A lone histidine sits among methionines on a helical face of the target, the viral A-type inclusion protein from a Flavobacteriaceae bacterium.

The target's sequence is: MRILLLFVALSAALSCQQNPKDSEKYAQMERILAVHDEVMPEMGTISGLIGQLEPRFMADSTLVEFGSSVEDLKQANGAMMQWMMDFSEDFSTDEIMGKTQIDEAKQSLLDRYEDSANRLKNQMLGAIDKAQELTKGE

The starting design is a 66-residue minibinder: DDEKRENRIKTLFIEVNAMKKFFKIQGDKEKVKELKDALKQAVKKEKNPELKKAYLTLYKMFLNAQ

Structure prediction before any mutation:
Amino acid sequence: MRILLLFVALSAALSCQQNPKDSEKYAQMERILAVHDEVMPEMGTISGLIGQLEPRFMADSTLVEFGSSVEDLKQANGAMMQWMMDFSEDFSTDEIMGKTQIDEAKQSLLDRYEDSANRLKNQMLGAIDKAQELTKGE
Amino acid sequence: DDEKRENRIKTLFIEVNAMKKFFKIQGDKEKVKELKDALKQAVKKEKNPELKKAYLTLYKMFLNAQ
């Protein structure tokens, strides 16, 4: 009885001891989400550029840089789609919202997603810049 | 801050769910059209500006999809 009551009291104290939003892992999660939020609207930009360039390439296959640019744009949007699906499978909603602590074993996942989010941003913006230069030459 | 973060999370799951559905139905022109129409209606009906923006981005992304 007394040992069980101490166990219950200790468990309650541990449950309330740390706010998950105060952790360094949560700060890293916030950085990852901030990168995603920055570039997600560019998926629409990429689709628009594909819609401008692909018909030109299909009408004149000698425009090889239009074809190359369309492929880069499609790969960039596909990479973002896959990134979001993988991310949502690797982290629970409660971890993402800060309702529970991110598991210590997931530190390497956070590192990989922060790196891949920044690489994806560069890939997407690079594909857009290339495509926009081609539309200017029209 | 908590409202802004909650909207960000809702946006993420709207995006993921739309993409999961698209992967399941890609190549079926009738079902892809239904997804695009649903996104267009979601843009029209959504009152939360952050979620509305998410639906609009998805609609634009799938505009030329089959």

None of these binders has been made or tested; all structures and outcomes are computed.

## R8E

Does R8E, in the binder's first helix, weaken or strengthen predicted binding? It weakens it. The binder's R8 forms salt bridges with the target's E30 and D37 and rests against its L33. With glutamate there, the binder cannot be placed reliably on the target. Repulsion between like charges is the likely cause, and R8 stays.

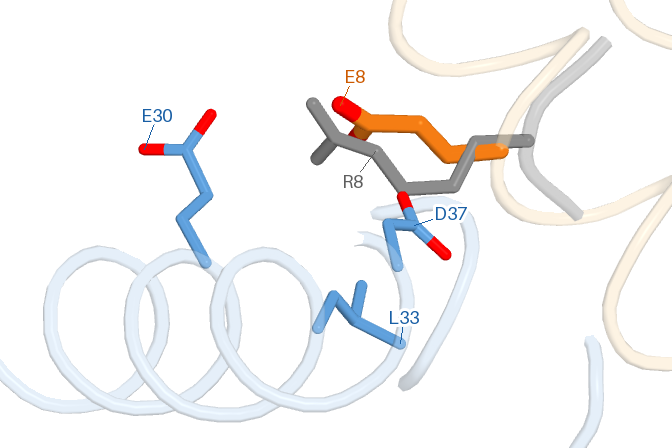
R8E beside the target's E30, L33 and D37, with the old side chain gray, the new one orange and target residues blue. Only one of the repeated predictions is pictured each time, with dashes for its possible hydrogen bonds; some don't hold up in repeat predictions, and the text doesn't count them.

## K60E

Would you expect K60E, in the third helix, to loosen the binder's hold? No, the modelled hold is about the same. Lysine grazes the target's G44 and S47. The glutamate design has a backbone hydrogen bond to S47, but the binder's F22 loses contact with the target's M81. Charge seems to matter little here, and K60 is kept.

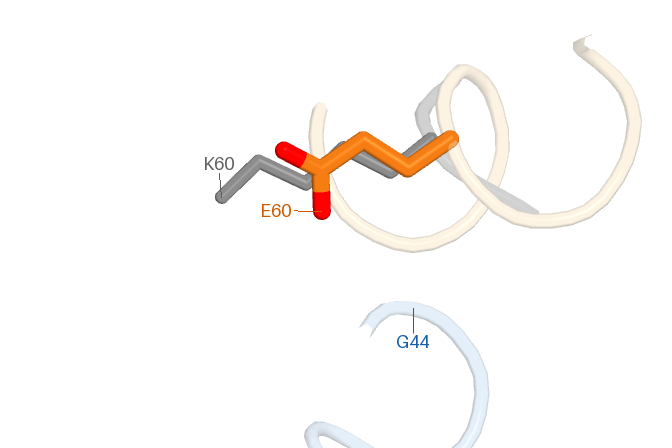
K60E near the target's G44.

## M61V

Does the M61V design bind less well than the best design so far? No, it is predicted to bind far better. Both residues, in the third helix, lie against the target's M43 and make a backbone hydrogen bond to its S47. Elsewhere, the binder's M19 gains the target's M40, while its L12 and F22 part from the target's M84 and M81, respectively. The compact valine may let the helices seat better, though the contacts do not explain so large a gain. M61V is carried forward.

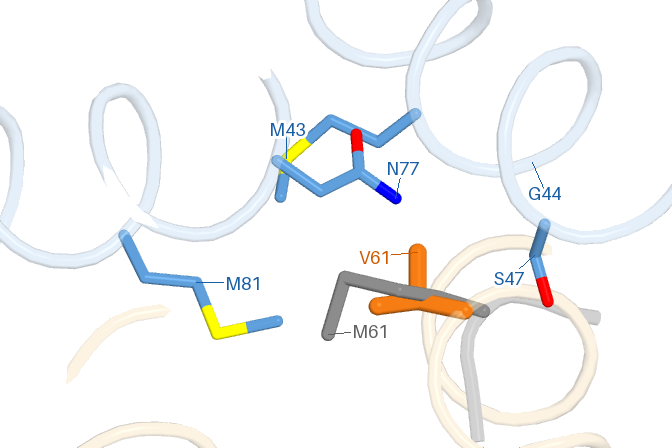
M61V with the target's M43, G44, S47, N77 and M81.

## K20H

Does K20H, in the first helix, weaken or strengthen binding? In the prediction, it weakens it. Histidine touches the target's M85, as lysine does, but the binder's R5, M19 and F62 lose the target's M97, M40 and M81, respectively. Perhaps a rigid ring adapts less well than lysine's flexible chain and shifts the binder. K20 remains.

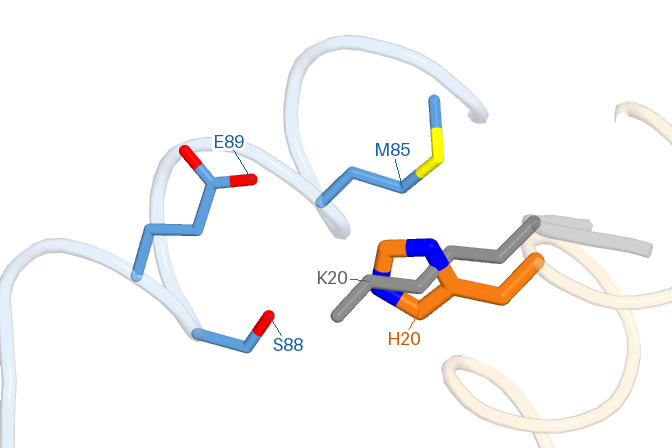
K20H beside the target's M85, S88 and E89.

## R5W

Would you expect R5W, near the start of the first helix, to loosen the hold? Yes, the computed hold loosens. Arginine makes a salt bridge with the target's E30, hydrogen bonds to its Y26 and I96 backbone, and leans on its Y26 and M97. Tryptophan lies against the target's Y26 and L33 without those polar links.

The binder's D2 also loses its salt bridge to the target's K21, and its I9 and L12 lose the target's I96 and F87. The bulky ring may unsettle this end of the helix, and the change is dropped.

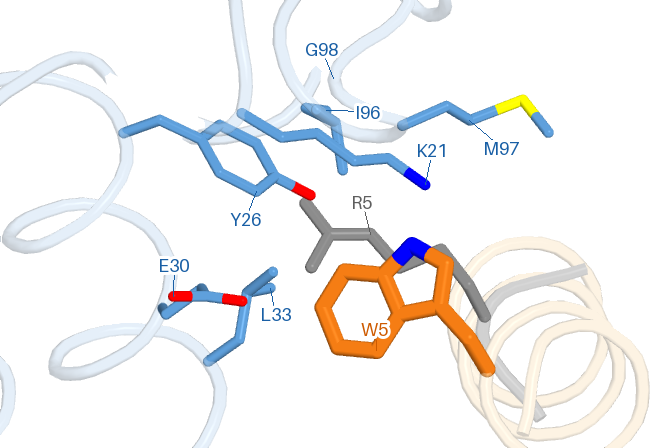
R5W among target residues including Y26, E30, L33, I96 and M97.

## T57S

Does the T57S design bind less well than the best design so far? Yes, it is predicted to bind less well. Threonine, in the third helix, rests on the target's M40, whereas serine only brushes its P41. The binder's R5 and F62 also lose the target's M97 and M81. Serine lacks threonine's methyl group, which probably supplies useful nonpolar contact, so T57 stays.

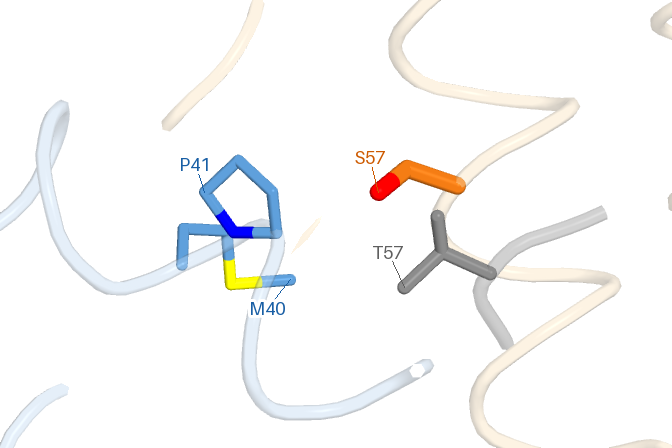
T57S next to the target's M40 and P41.

## R5K

Does R5K weaken or strengthen binding? It strengthens predicted binding. Lysine gives up arginine's links to the target's Y26, E30 and I96 and only skims its M97. The salt bridge from the binder's D2 to the target's K21 goes too.

These losses do not explain the gain. Since lysine beats both arginine and tryptophan, a slimmer side chain may simply fit more easily. R5K joins M61V in the best design so far.

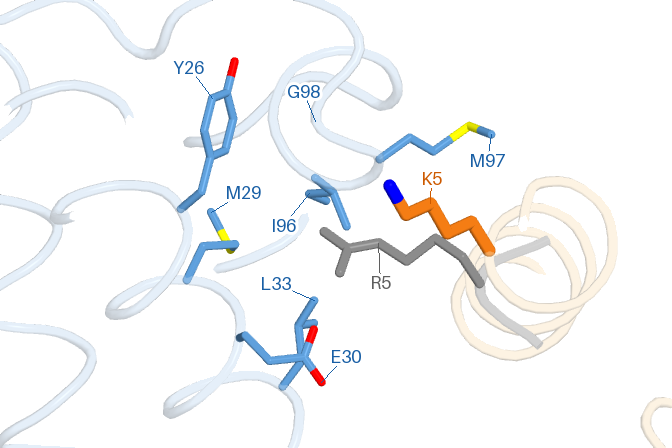
R5K with target residues including Y26, E30, I96 and M97.

## L12E

Would you expect L12E, in the first helix, to loosen the hold? Yes, the modelled hold loosens greatly. Leucine lightly touches the target's H36, M84, F87 and I96, and with glutamate no dependable bound arrangement emerges. Burying a charge in such largely nonpolar surroundings is probably costly, however light the original contacts look. L12 is kept.

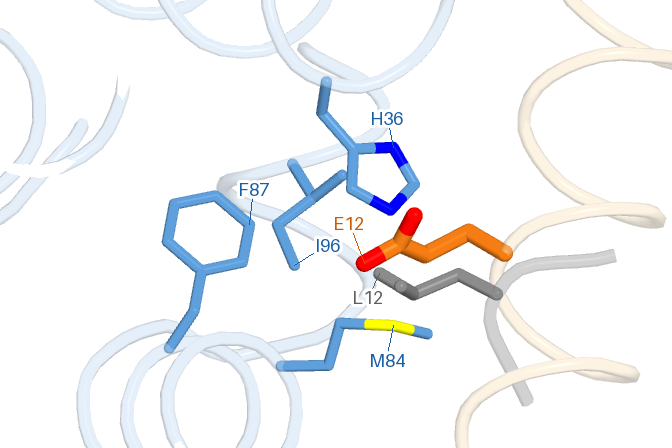
L12E amid the target's H36, M84, F87 and I96.

## E15M

Does the E15M design bind less well than the best design so far? Yes, far less well in the prediction. Both side chains reach from the first helix to the target's M40 and M84, but only glutamate hydrogen bonds to its H36. Other contacts shift: the target's E30 pairs with the binder's K5 instead of R8, and the target's M40 meets the binder's T11 while losing M19. The missing hydrogen bond is the likeliest cause, and E15 stays.

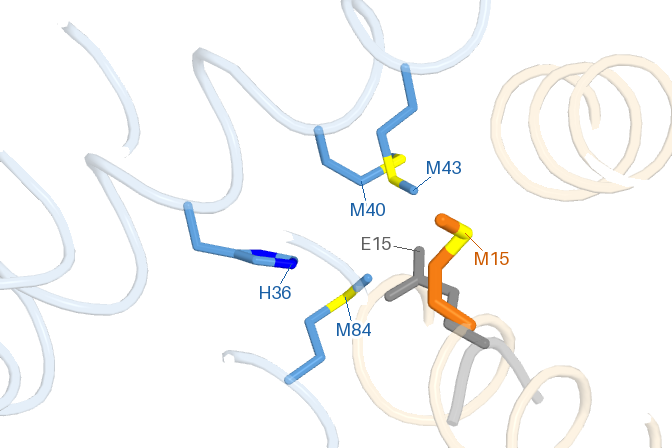
E15M with the target's H36, M40, M43 and M84.

## M19F

Does M19F, in the first helix, weaken or strengthen binding? It strengthens computed binding. Phenylalanine keeps methionine's contacts with the target's M40, M43, M81 and M84, and reaches its M85 as well. Flexible, sulfur-bearing methionines mould well around aromatic rings, so the ring probably fills this patch more completely. M19F is carried forward with R5K and M61V.

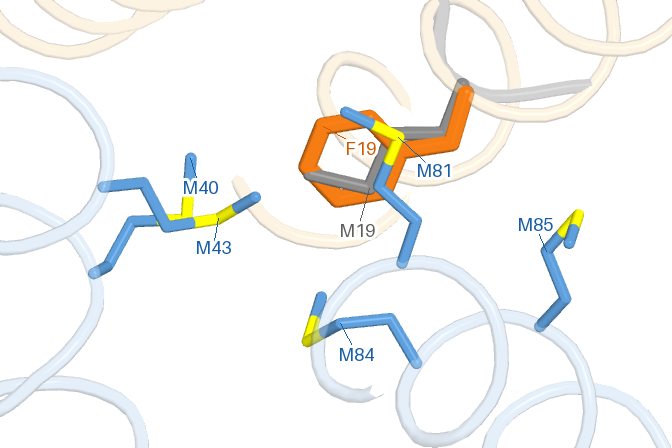
M19F among the target's M40, M43, M81, M84 and M85.

## F19W

Would you expect F19W to loosen the hold? Yes, the predicted hold is much looser. Tryptophan loses the target's M40 while still touching the other methionines. Despite some new contacts elsewhere, the binder's F22 leaves the target's M81, and its K60 loses a backbone hydrogen bond to the target's S47. The patch seems to have room for phenylalanine but not for a larger double ring. F19 remains.

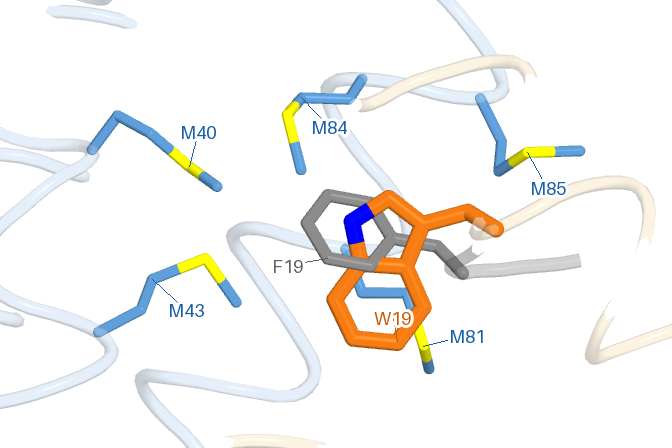
F19W against the target's M40, M43, M81, M84 and M85.

## E6I

Does the E6I design bind less well than the best design so far? No, it is expected to bind about as well. Either side chain, early in the first helix, merely grazes the target's M97. The position is probably too peripheral for a nonpolar group to help, and E6 is kept.

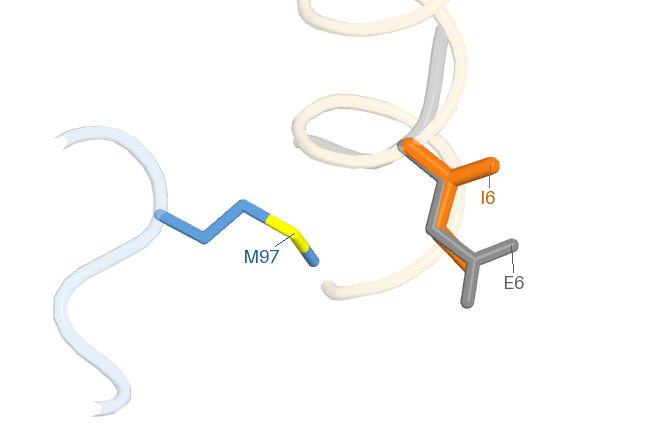
E6I near the target's M97.

## R8P

Does R8P weaken or strengthen binding? It sharply weakens predicted binding. Proline touches the target's D37 but loses arginine's salt bridges to E30 and D37 and its contact with L33. Farther off, the binder's V61 loses its backbone hydrogen bond to the target's S47. Proline may distort the first helix, and this result, with R8E, suggests that the positive charge matters. R8 stays.

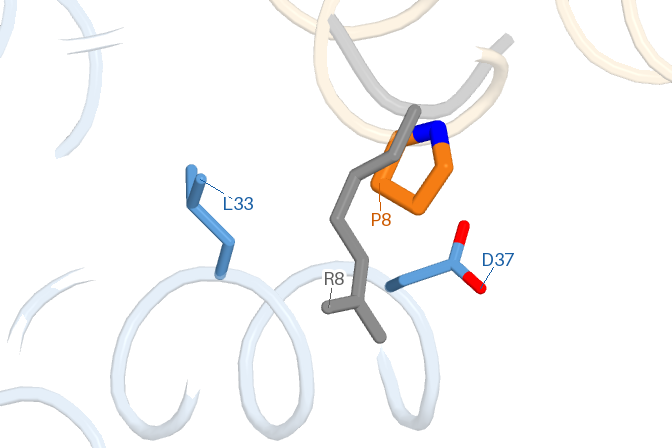
R8P beside the target's L33 and D37, with the old binder laid onto the new pose.

## F13K

Would you expect F13K, in the first helix, to loosen the hold? No, the computed hold is essentially unchanged. In the best design so far, F13 has no consistent contact with the target, and lysine only brushes the target's T93. There seems little to lose or gain here, so the change is not adopted.

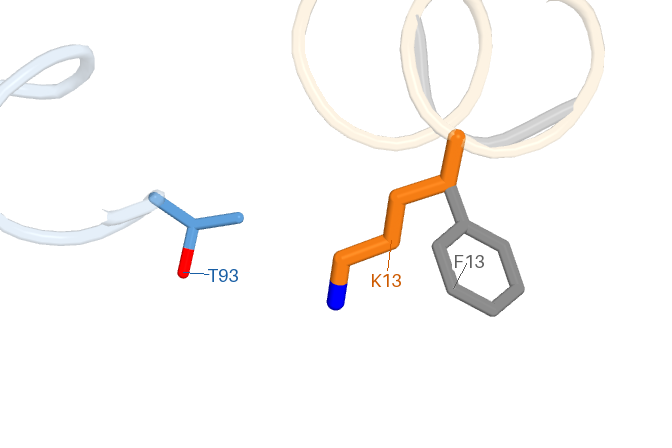
F13K near the target's T93.

## L12F

Does the L12F design bind less well than the best design so far? No, about as well in the prediction. Leucine now rests on the target's H36, and phenylalanine adds its M84 and F87 without a clear benefit. Taken with L12E, this suggests that nonpolar character matters more here than exact size. L12 remains.

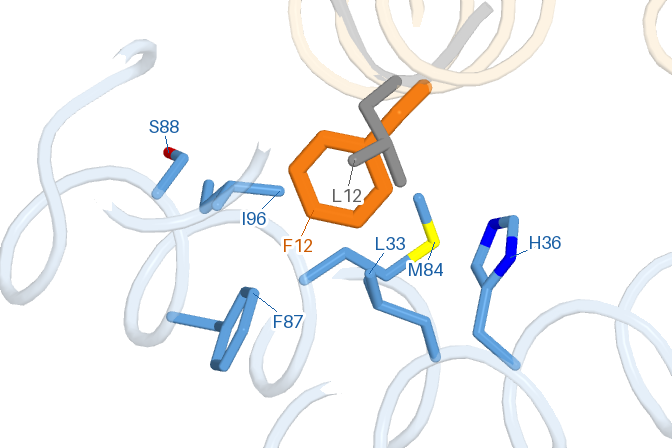
L12F among target residues including H36, M84 and F87.

## K60H

Does K60H weaken or strengthen binding? Neither; modelled binding is roughly steady. Both residues make a backbone hydrogen bond to the target's S47, and the binder's E6 now settles against the target's M97. A backbone bond need not depend on the side chain, which may be why lysine, glutamate and histidine fare alike. K60 is kept.

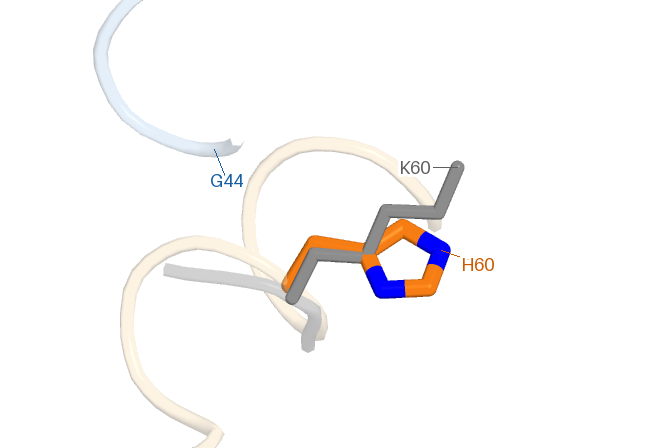
K60H near the target's G44.

## What the target wants

The best design overall carries R5K, M19F and M61V, and is predicted to bind far better than the start, with a confidently modelled interface.

Its sequence is: DDEKKENRIKTLFIEVNAFKKFFKIQGDKEKVKELKDALKQAVKKEKNPELKKAYLTLYKVFLNAQ

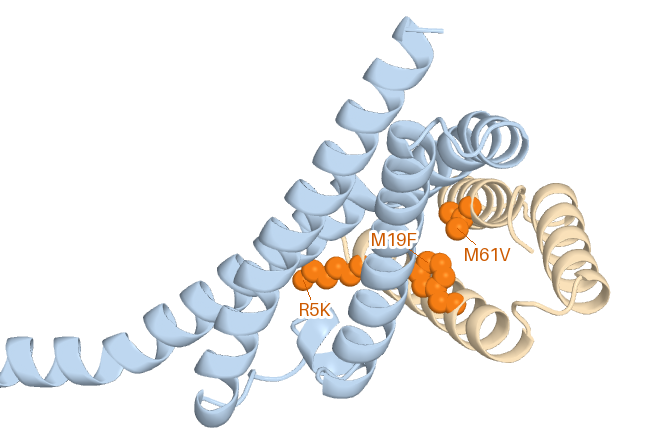
The whole final complex, with the target pale blue, the binder pale orange and side chains that differ from the start as orange spheres.

The predictions favor a closely fitted nonpolar surface over the target's methionines. On the binder, that means phenylalanine at 19, valine at 61, threonine rather than serine at 57, and leucine or phenylalanine at 12. The binder's I9, V16, F22, F23, L58 and F62 complete this surface, though no design varies them.

They also favor specific polar partners: the binder's R8 for the target's acidic E30 and D37, and the binder's E15 for the target's H36. Lysine is the best residue tried at binder positions 5 and 20, while 6, 13 and 60 tolerate the changes made.

For predicted binding, the binder residues to avoid are glutamate at 8 or 12, proline at 8, methionine at 15, histidine at 20, and tryptophan at 5 or 19.